Target, bacterioferritin-associated ferredoxin: MYICICNAIRECELRKAARQFGGGGAESVYAKMGKAPNCGHCLEEADEIVQEEREALFEASSAA

Starting antibody Fv: VH: EVQLVESGGGLVQPGGSLRLSCAASGFTYGIYYTHWVRQAPGKGLEWVAYISTNNGEIYYADSVKGRFTISADTSKNTAYLQMNSLRAEDTAVYYCARAPDVSPRYRAYTNLFVYWGQGTLVTVSS VL: DIQMTQSPSSLSASVGDRVTITCRASQSISNFLAWYQQKPGKAPKLLIYSASRLLSGVPSRFSGSRSGTDFTLTISSLQPEDFATYYCQQDYSDLPTFGQGTKVEIK

Here is the predicted structure of the unmutated complex.
């Protein structure tokens, strides 16, 4: 499923990129994927996906 | 125990230079994502610089660009801030801060300051 | 740069009071906001990340919330050890920025 039609980005592609590019929100991740954020509406959903992936990594690695 | 220790602060004249050190210990994954954050007396926090030793990525705040240089020596688990052309407005306590201690393969929250040192005071005054 | 505008600059409150501190971002930052506590003479300490997630070991009287670009830190029942300055910080961009800080004084 596409998360950003303007940039032709699939949800699975965004999830991979979020796990590999640690800082910032979806705008930063898109830039590191070689994409530009043109559409403001896709960024909110993309930001949620980025947040989900980073929270999962943080919680898993910080468990005592 | 995870620990960050800053050193190298002191009194210096305007136009002078100082080199700050941030020694890291107790981290599983070393000093991959290190920041410097400063705080002028009685003022708020200001982010200064960032280095990722994992991929060489470096960023600076506009207020210090061209004057400060961040670097790291992974063999010593130490990050450095070389401060040149110092000005009175650079007077501050300088903290080093670090992102979560996660595998550098996974770059989670590189701009979240989970670990902080005690700070080192830099005073730029005639 | 993303500006973080924090209010109030300071407040005075009694032990047991409910305290709220707000932080406004100059653009959307989603939930990419952290709250820090700093006591005099000490380094800041992370309290909340992702707008509302408490770091392990932070007392449950602390909470964070978001409405659009407005973020709130709430202390439900102020304790003497909560006398401190609080900062918000966005981690949405590659150039993190802080709010100006809110000093909480206990009467």
């Amino acid at each position: 499923m596409y998360i950003c039609i303007c940039n032709a980005i699939r949800e699975c592609e965004l999830r991979k990129a979020a796990r590999q590019f640690g800082g910032g929100g979806a705008e930063s991740v898109y830039a590191k994927m070689g994409k530009a954020p043109n559409c403001g509406h896709c960024l909110e959903e993309a930001d949620e996906i980025v947040q989900e992936e980073r929270e999962a990594l943080f919680e898993a690695s910080s468990a005592a | 125990e995870v620990q960050l220790v800053e050193s190298g602060g002191g009194l210096v004249q305007p136009g002078g230079s100082l080199r700050l050190s941030c020694a890291a210990s107790g981290f599983t994954y070393g000093i991959y994502y290190t920041h410097w954050v400063r705080q002028a007396p009685g003022k708020g926090l200001e982010w200064v610089a960032y280095i990722s030793t994992n991929n060489g990525e470096i960023y600076y705040a506009d207020s210090v660009k061209g004057r400060f240089t961040i670097s790291a020596d992974t063999s010593k688990n130490t990050a450095y801030l070389q401060m040149n052309s110092l000005r009175a407005e650079d007077t501050a306590v300088y903290y080093c801060a670090r992102a979560p201690d996660v595998s550098p393969r996974y770059r989670a929250y590189t701009n979240l300051f989970v670990y902080w040192g005690q700070g080192t005071l830099v005073t730029v005054s005639s | 740069d993303i500006q973080m505008t924090q209010s109030p600059s300071s407040l005075s409150a009694s032990v047991g009071d409910r305290v709220t501190i707000t932080c406004r971002a100059s653009q959307s930052i989603s939930n990419f906001l952290a709250w820090y506590q700093q006591k005099p003479g000490k380094a800041p300490k992370l309290l909340i990340y992702s707008a509302s997630r408490l770091l392990s070991g932070v007392p449950s009287r602390f909470s964070g919330s978001r409405s659009g670009t407005d973020f709130t830190l709430t202390i439900s029942s102020l304790q003497p050890e909560d006398f401190a300055t609080y900062y918000c910080q966005q981690d949405y961009s590659d150039l993190p920025t802080f709010g100006q800080g809110t000093k909480v004084e206990i009467k």

The site spans two helical stretches of the target, around Arg19 and from Asp47 to Glu59, along with the glycine loop Gly22–Gly25 and nearby Glu27, Ser28 and Lys32. The antibody meets it mainly through CDR-H3 and the VL loops. Numbering is sequential along each chain; antibody residues are marked VH or VL, and unmarked residues belong to the target. Every structure here, and every gain, loss or tie, is a computational estimate rather than a measurement.

## Variant 1

Q: What does VL Y92K, in CDR-L3, do to the starting design?

A: Predicted binding is unchanged. Lysine keeps the tyrosine's backbone hydrogen bond with Gly25. It gives up packing against Glu27 and Asp47, but turns a hydrogen bond to Asp47 into a salt bridge, which may offset the loss.

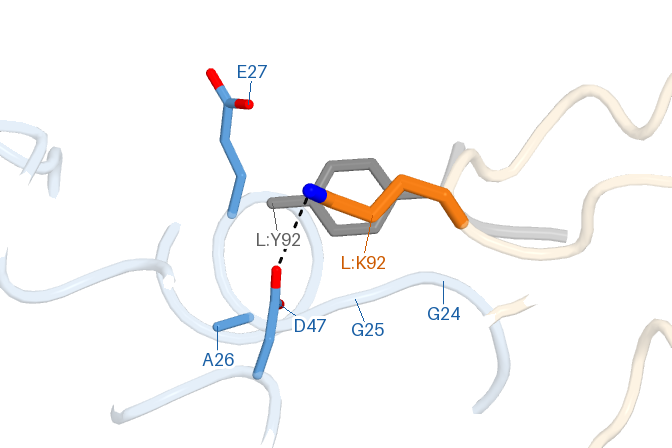
VL Y92K beside Gly25, Glu27 and Asp47, with the old side chain gray, the new one orange and target residues blue. The close-ups each come from a single predicted structure, whose polar contacts are dashed; the text counts only contacts that most of the models share.

## Variant 2

Q: How does VL D94Y, in the same loop, fare?

A: It underperforms in silico. VL Asp94 hydrogen-bonds to Ser28 and forms a salt bridge with Lys32. A bulky, neutral ring probably suits that polar spot poorly, and the complex cannot be modelled reliably.

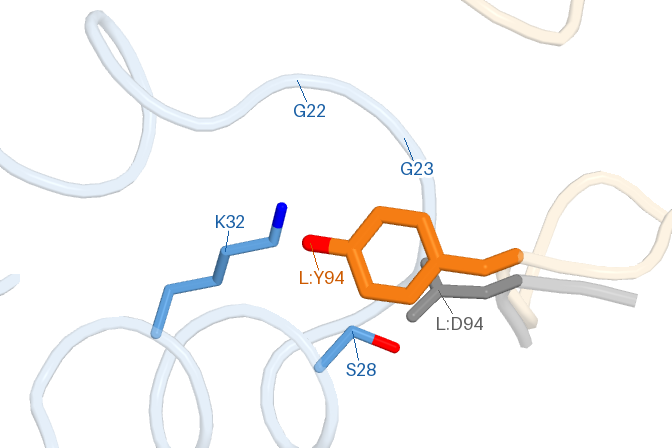
VL D94Y near Ser28 and Lys32.

## Variant 3

Q: What happens with VH R105F + VL S50D + VL R53I + VL Y92P?

A: This variant is expected to be a weaker binder, and its placement is uncertain. VH Arg105 only grazes Arg19, but VL Ser50 hydrogen-bonds to Gln51 and Glu55, and VL Arg53 pairs with Glu55. Adding an acid and removing a base there could repel the target, while proline may disturb the bond with Gly25. No single mutation can be blamed.

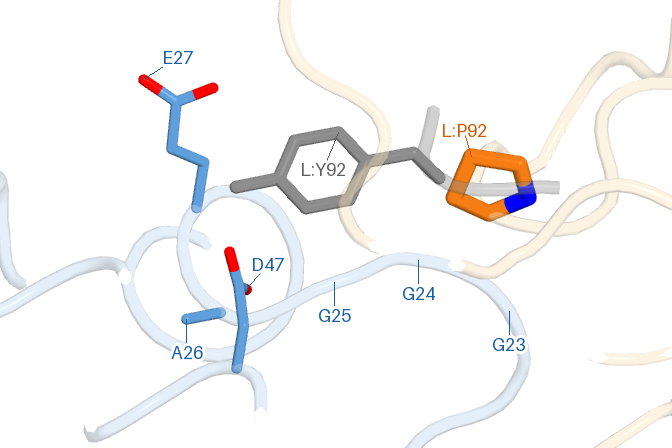
VL Y92P near Gly25, Glu27 and Asp47.

## Variant 4

Q: What about the framework mutation VL Y49A?

A: It performs about equally in silico. The tyrosine's contact with Phe58 disappears, as does a backbone hydrogen bond between VH Tyr109 and Gly22. Other residues, including VH Tyr109 and VL Leu55, also cover Phe58, perhaps making this ring dispensable.

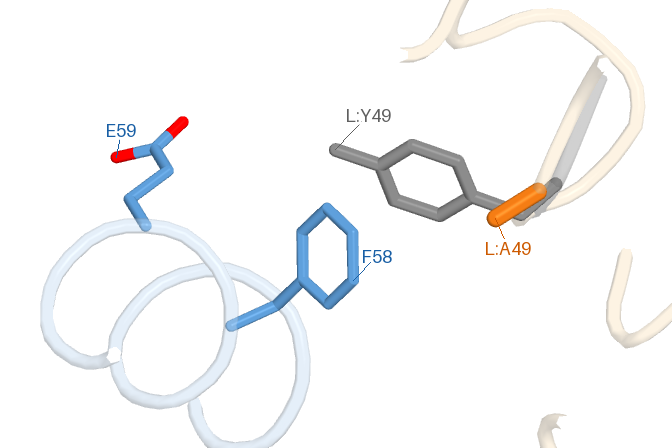
VL Y49A near Phe58 and Glu59.

## Variant 5

Q: How does VL F32S, in CDR-L1, compare?

A: Predicted binding is reduced, and no dependable binding geometry emerges. VL Phe32 lies against Gly24, Gly25, Asp47, Val50 and Gln51, bridging the glycine loop and the helix. Serine is probably too small and polar to fill that space.

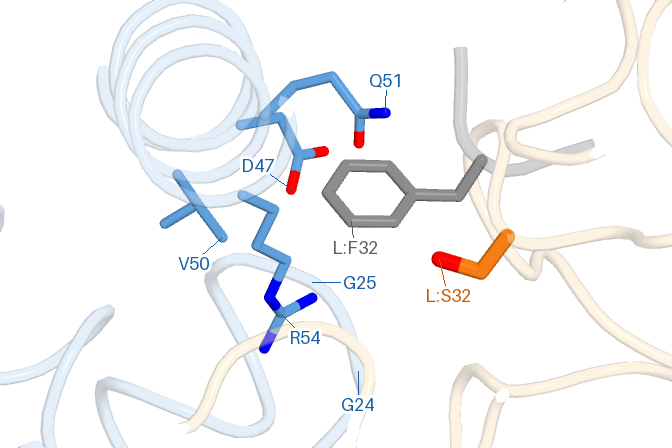
VL F32S near Gly24, Gly25, Val50 and Gln51.

## Variant 6

Q: What does VL Y49H do?

A: It leaves predicted binding unchanged. Histidine rests against Phe58 as tyrosine does, although CDR-H3 loses hydrogen bonds to Gln20 and Gly22. Together with the alanine result, this suggests a tolerant position, and the starting design remains the reference.

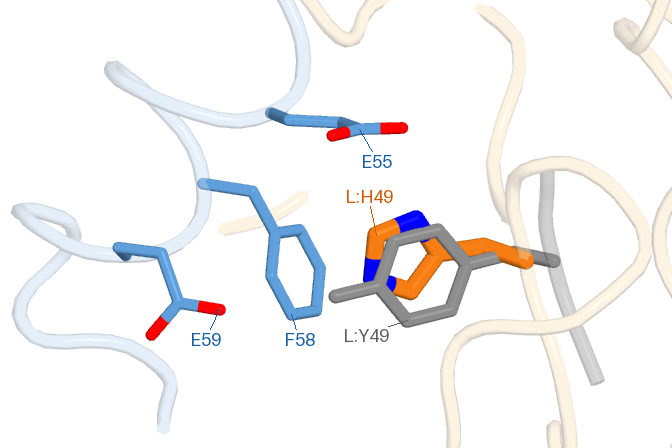
VL Y49H near Glu55, Phe58 and Glu59.

## Variant 7

Q: What is the effect of VH S103E, in CDR-H3?

A: It outperforms the starting design in silico and becomes the best design so far. Neither serine nor glutamate touches the target consistently, so the contacts do not explain the gain.

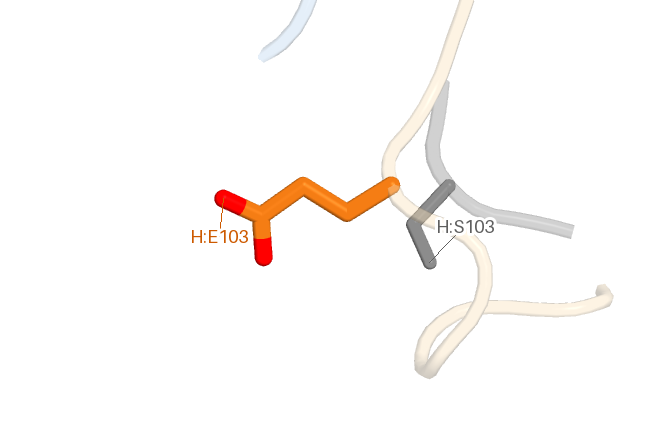
VH S103E, with the old binder laid onto the new pose and no target residue close enough to draw.

## Variant 8

Q: With VH Glu103 in place, what does VL D91N in CDR-L3 do?

A: Predicted binding is greatly improved, and the mutation is carried forward. The aspartate's backbone hydrogen bond with Gly24 goes, and asparagine merely brushes Gly23–Gly25. Elsewhere, VH Tyr59 gains a hydrogen bond to Lys32, and VH Arg107 settles against Arg19 and Phe21. Removing a charge beside the glycine loop may let the surrounding interface fit better.

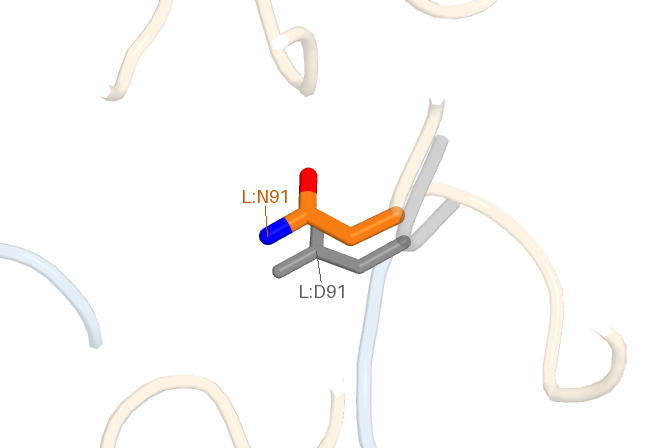
VL D91N, with no target residue close enough to draw.

## Variant 9

Q: How does VH R107Y, in CDR-H3, fare?

A: It underperforms the best design so far in silico. Tyrosine keeps the backbone bond with Arg19 and lies along Gln20–Gly22. It loses the arginine's packing against Arg19 and its hydrogen bonds to Gln20, Gly22 and Arg54, while VH Tyr59 releases Lys32. In this setting, the ring may fit less well than a flexible chain.

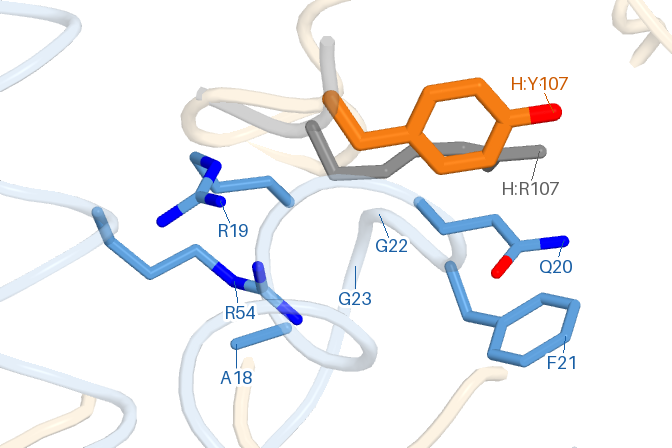
VH R107Y near Arg19–Gly22 and Arg54.

## Variant 10

Q: What follows from VL D94T?

A: The variant is expected to be a much weaker binder, with no trustworthy model of the complex. In the best design so far, VL Asp94 hydrogen-bonds to Ser28. Since small threonine and large tyrosine both fare poorly, the carboxylate itself probably matters.

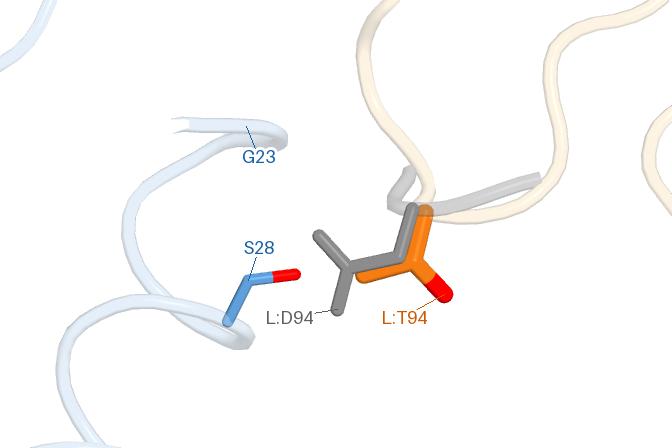
VL D94T near Gly23 and Ser28.

## Variant 11

Q: What does adding a hydroxyl through VL F32Y do?

A: Predicted binding is sharply reduced. Tyrosine makes new hydrogen bonds to the backbone of Asp47 and Gln51 but loses the phenylalanine's contact with Val50. VH Arg107 also slips from Arg19 and Gly22, and VH Tyr59 from Lys32. The hydroxyl may shift a snug nonpolar fit at a cost that its bonds cannot repay.

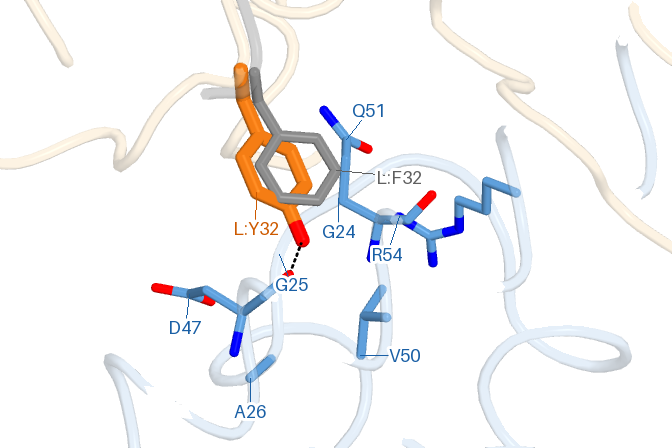
VL F32Y near Gly25, Asp47, Val50 and Gln51.

## Variant 12

Q: And removing a hydroxyl, through VH Y106F in CDR-H3?

A: Predicted binding holds steady, so the tyrosine stays. Both rings lean on Arg19 and Leu57, suggesting that the hydroxyl adds little.

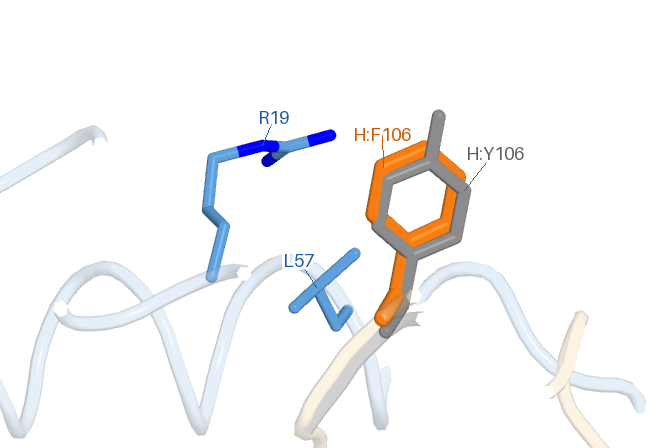
VH Y106F beside Arg19 and Leu57.

## Variant 13

Q: How does VH R107K compare?

A: It ties in silico and is not adopted. Lysine keeps the packing along Arg19–Gly22 and the backbone bonds with Arg19 and Arg54. The arginine's hydrogen bonds to the backbone of Gln20 and Gly22 are lost, so they appear dispensable.

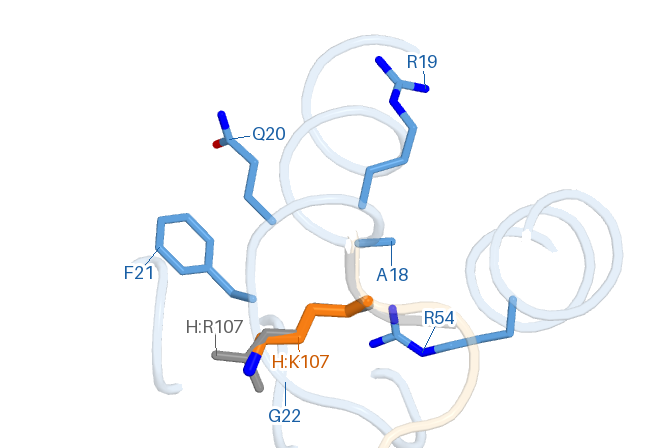
VH R107K near Arg19–Gly22 and Arg54.

## Variant 14

Q: What does VL Y92P do on its own?

A: It underperforms badly in silico, and the antibody's position becomes uncertain. Tyrosine and lysine both form a backbone hydrogen bond with Gly25 and engage Asp47. Proline has no backbone NH or polar side chain and restricts the loop's shape, so it likely disrupts both interactions.

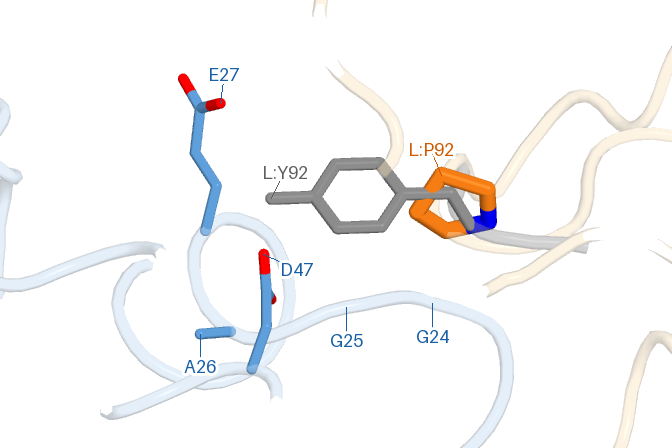
VL Y92P near Gly25, Glu27 and Asp47.

## Variant 15

Q: What comes of VH R105V + VH R107Y + VH V114M + VL L55V?

A: Predicted binding is greatly reduced. VH Val105 stays peripheral, and VH Met114 still meets Phe58, but shortening VL Leu55 removes its contact with that ring. VH Tyr107 again lacks the hydrogen bonds to Gln20, Gly22 and Arg54. Poorer packing around Phe58 may contribute, though the effects cannot be separated.

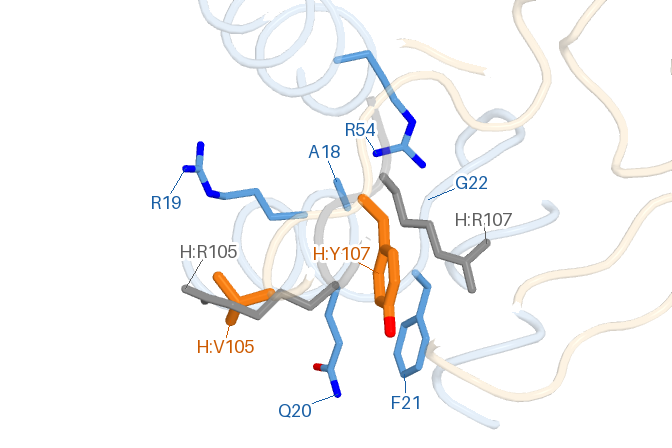
VH R107Y and VH R105V near Arg19–Gly22 and Arg54.

## Variant 16

Q: How about VH Y59M + VH P100L + VH N111Q + VL F32L?

A: A far weaker binder is expected, and modelling finds no convincing arrangement. The mutations replace the hydrogen-bond partner of Lys32 (VH Tyr59), a proline against Phe58, a marginal neighbor of Gly23 (VH Asn111) and the ring bridging loop and helix. Losing VL Phe32 is a plausible cause, but it is not isolated here.

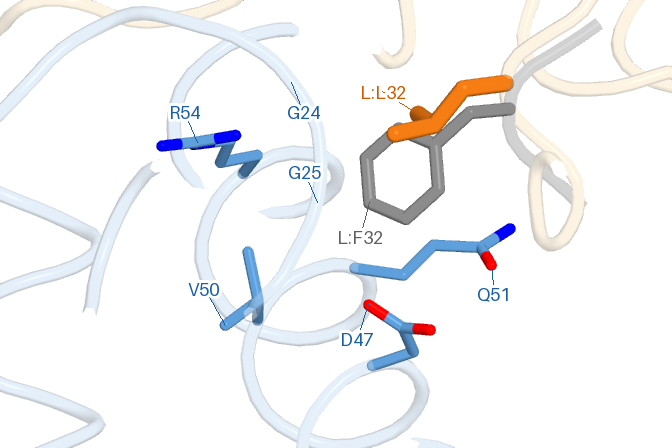
VL F32L near Gly24, Gly25, Val50 and Gln51.

## Variant 17

Q: What results from VH N54D + VH N55L + VH R107Y + VL N31S?

A: Predicted binding is improved, and all four mutations are kept. In CDR-H2, VH Asp54 makes no lasting contact, while VH Leu55 now skims Gln20 and Phe21. VL Ser31 adds a side-chain hydrogen bond to Gln51 alongside the existing backbone one. VH Pro100 reaches Ala63, and VH Thr110 and VH Asn111 engage Gly23, although VH Tyr59 lets go of Lys32.

VH Tyr107 makes the same contacts as when it underperforms alone. Its companions therefore seem to compensate for it or accommodate it, but none can be credited individually.

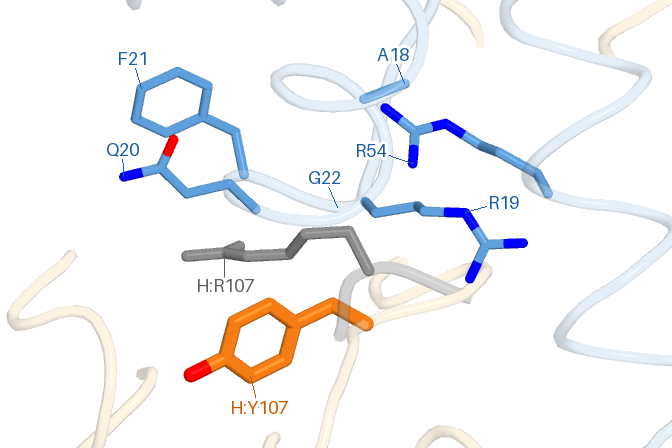
VH R107Y near Arg19–Gly22 and Arg54.

## The best design

Variant 17 is the best overall and is expected to be a much stronger binder than the starting design, with a confidently modelled interface. It carries VH N54D + N55L + S103E + R107Y and VL N31S + D91N.

Its sequence: VH: EVQLVESGGGLVQPGGSLRLSCAASGFTYGIYYTHWVRQAPGKGLEWVAYISTDLGEIYYADSVKGRFTISADTSKNTAYLQMNSLRAEDTAVYYCARAPDVEPRYYAYTNLFVYWGQGTLVTVSS VL: DIQMTQSPSSLSASVGDRVTITCRASQSISSFLAWYQQKPGKAPKLLIYSASRLLSGVPSRFSGSRSGTDFTLTISSLQPEDFATYYCQQNYSDLPTFGQGTKVEIK

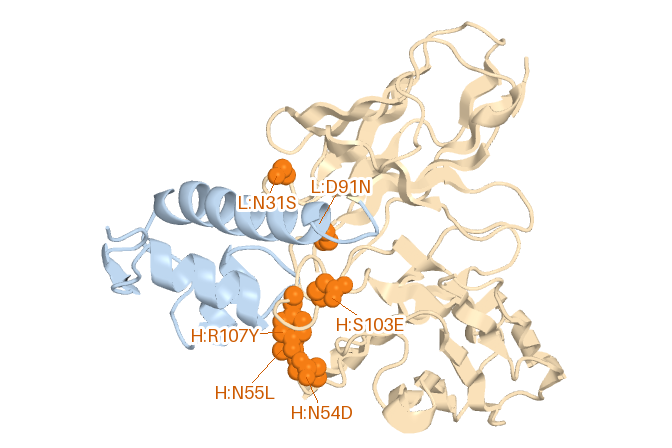
The whole final complex, with the target pale blue, the binder pale orange and side chains that differ from the start as orange spheres.

## What this target wants

The predictions favor a binder that grips the glycine loop and the neighboring helix together. That calls for phenylalanine at VL 32, against Gly25, Val50 and Gln51, and aspartate at VL 94, facing Ser28 and Lys32. VL 92 should bond with the Gly25 backbone and offer Asp47 a partner, as tyrosine and lysine do. Neutral asparagine is strongly preferred to aspartate at VL 91, and glutamate to serine at VH 103, though neither makes firm contact.

Along the helix, the best model places small hydrogen-bonding side chains at VL 31 and VL 50 by Gln51, and VL Arg53 against Glu55 and Glu59. Nonpolar surfaces from VH Pro100, Tyr109, Leu112 and Val114 and VL Leu55 surround Phe58. These contacts are not tested one by one.

VL 49 is tolerant, and VH 106 accepts phenylalanine or tyrosine. VH 107 holds Arg19 through its backbone and takes arginine or lysine, with tyrosine favored only alongside its companions in the best design. The predictions argue against proline at VL 92, serine or tyrosine at VL 32, and removing the acid at VL 94.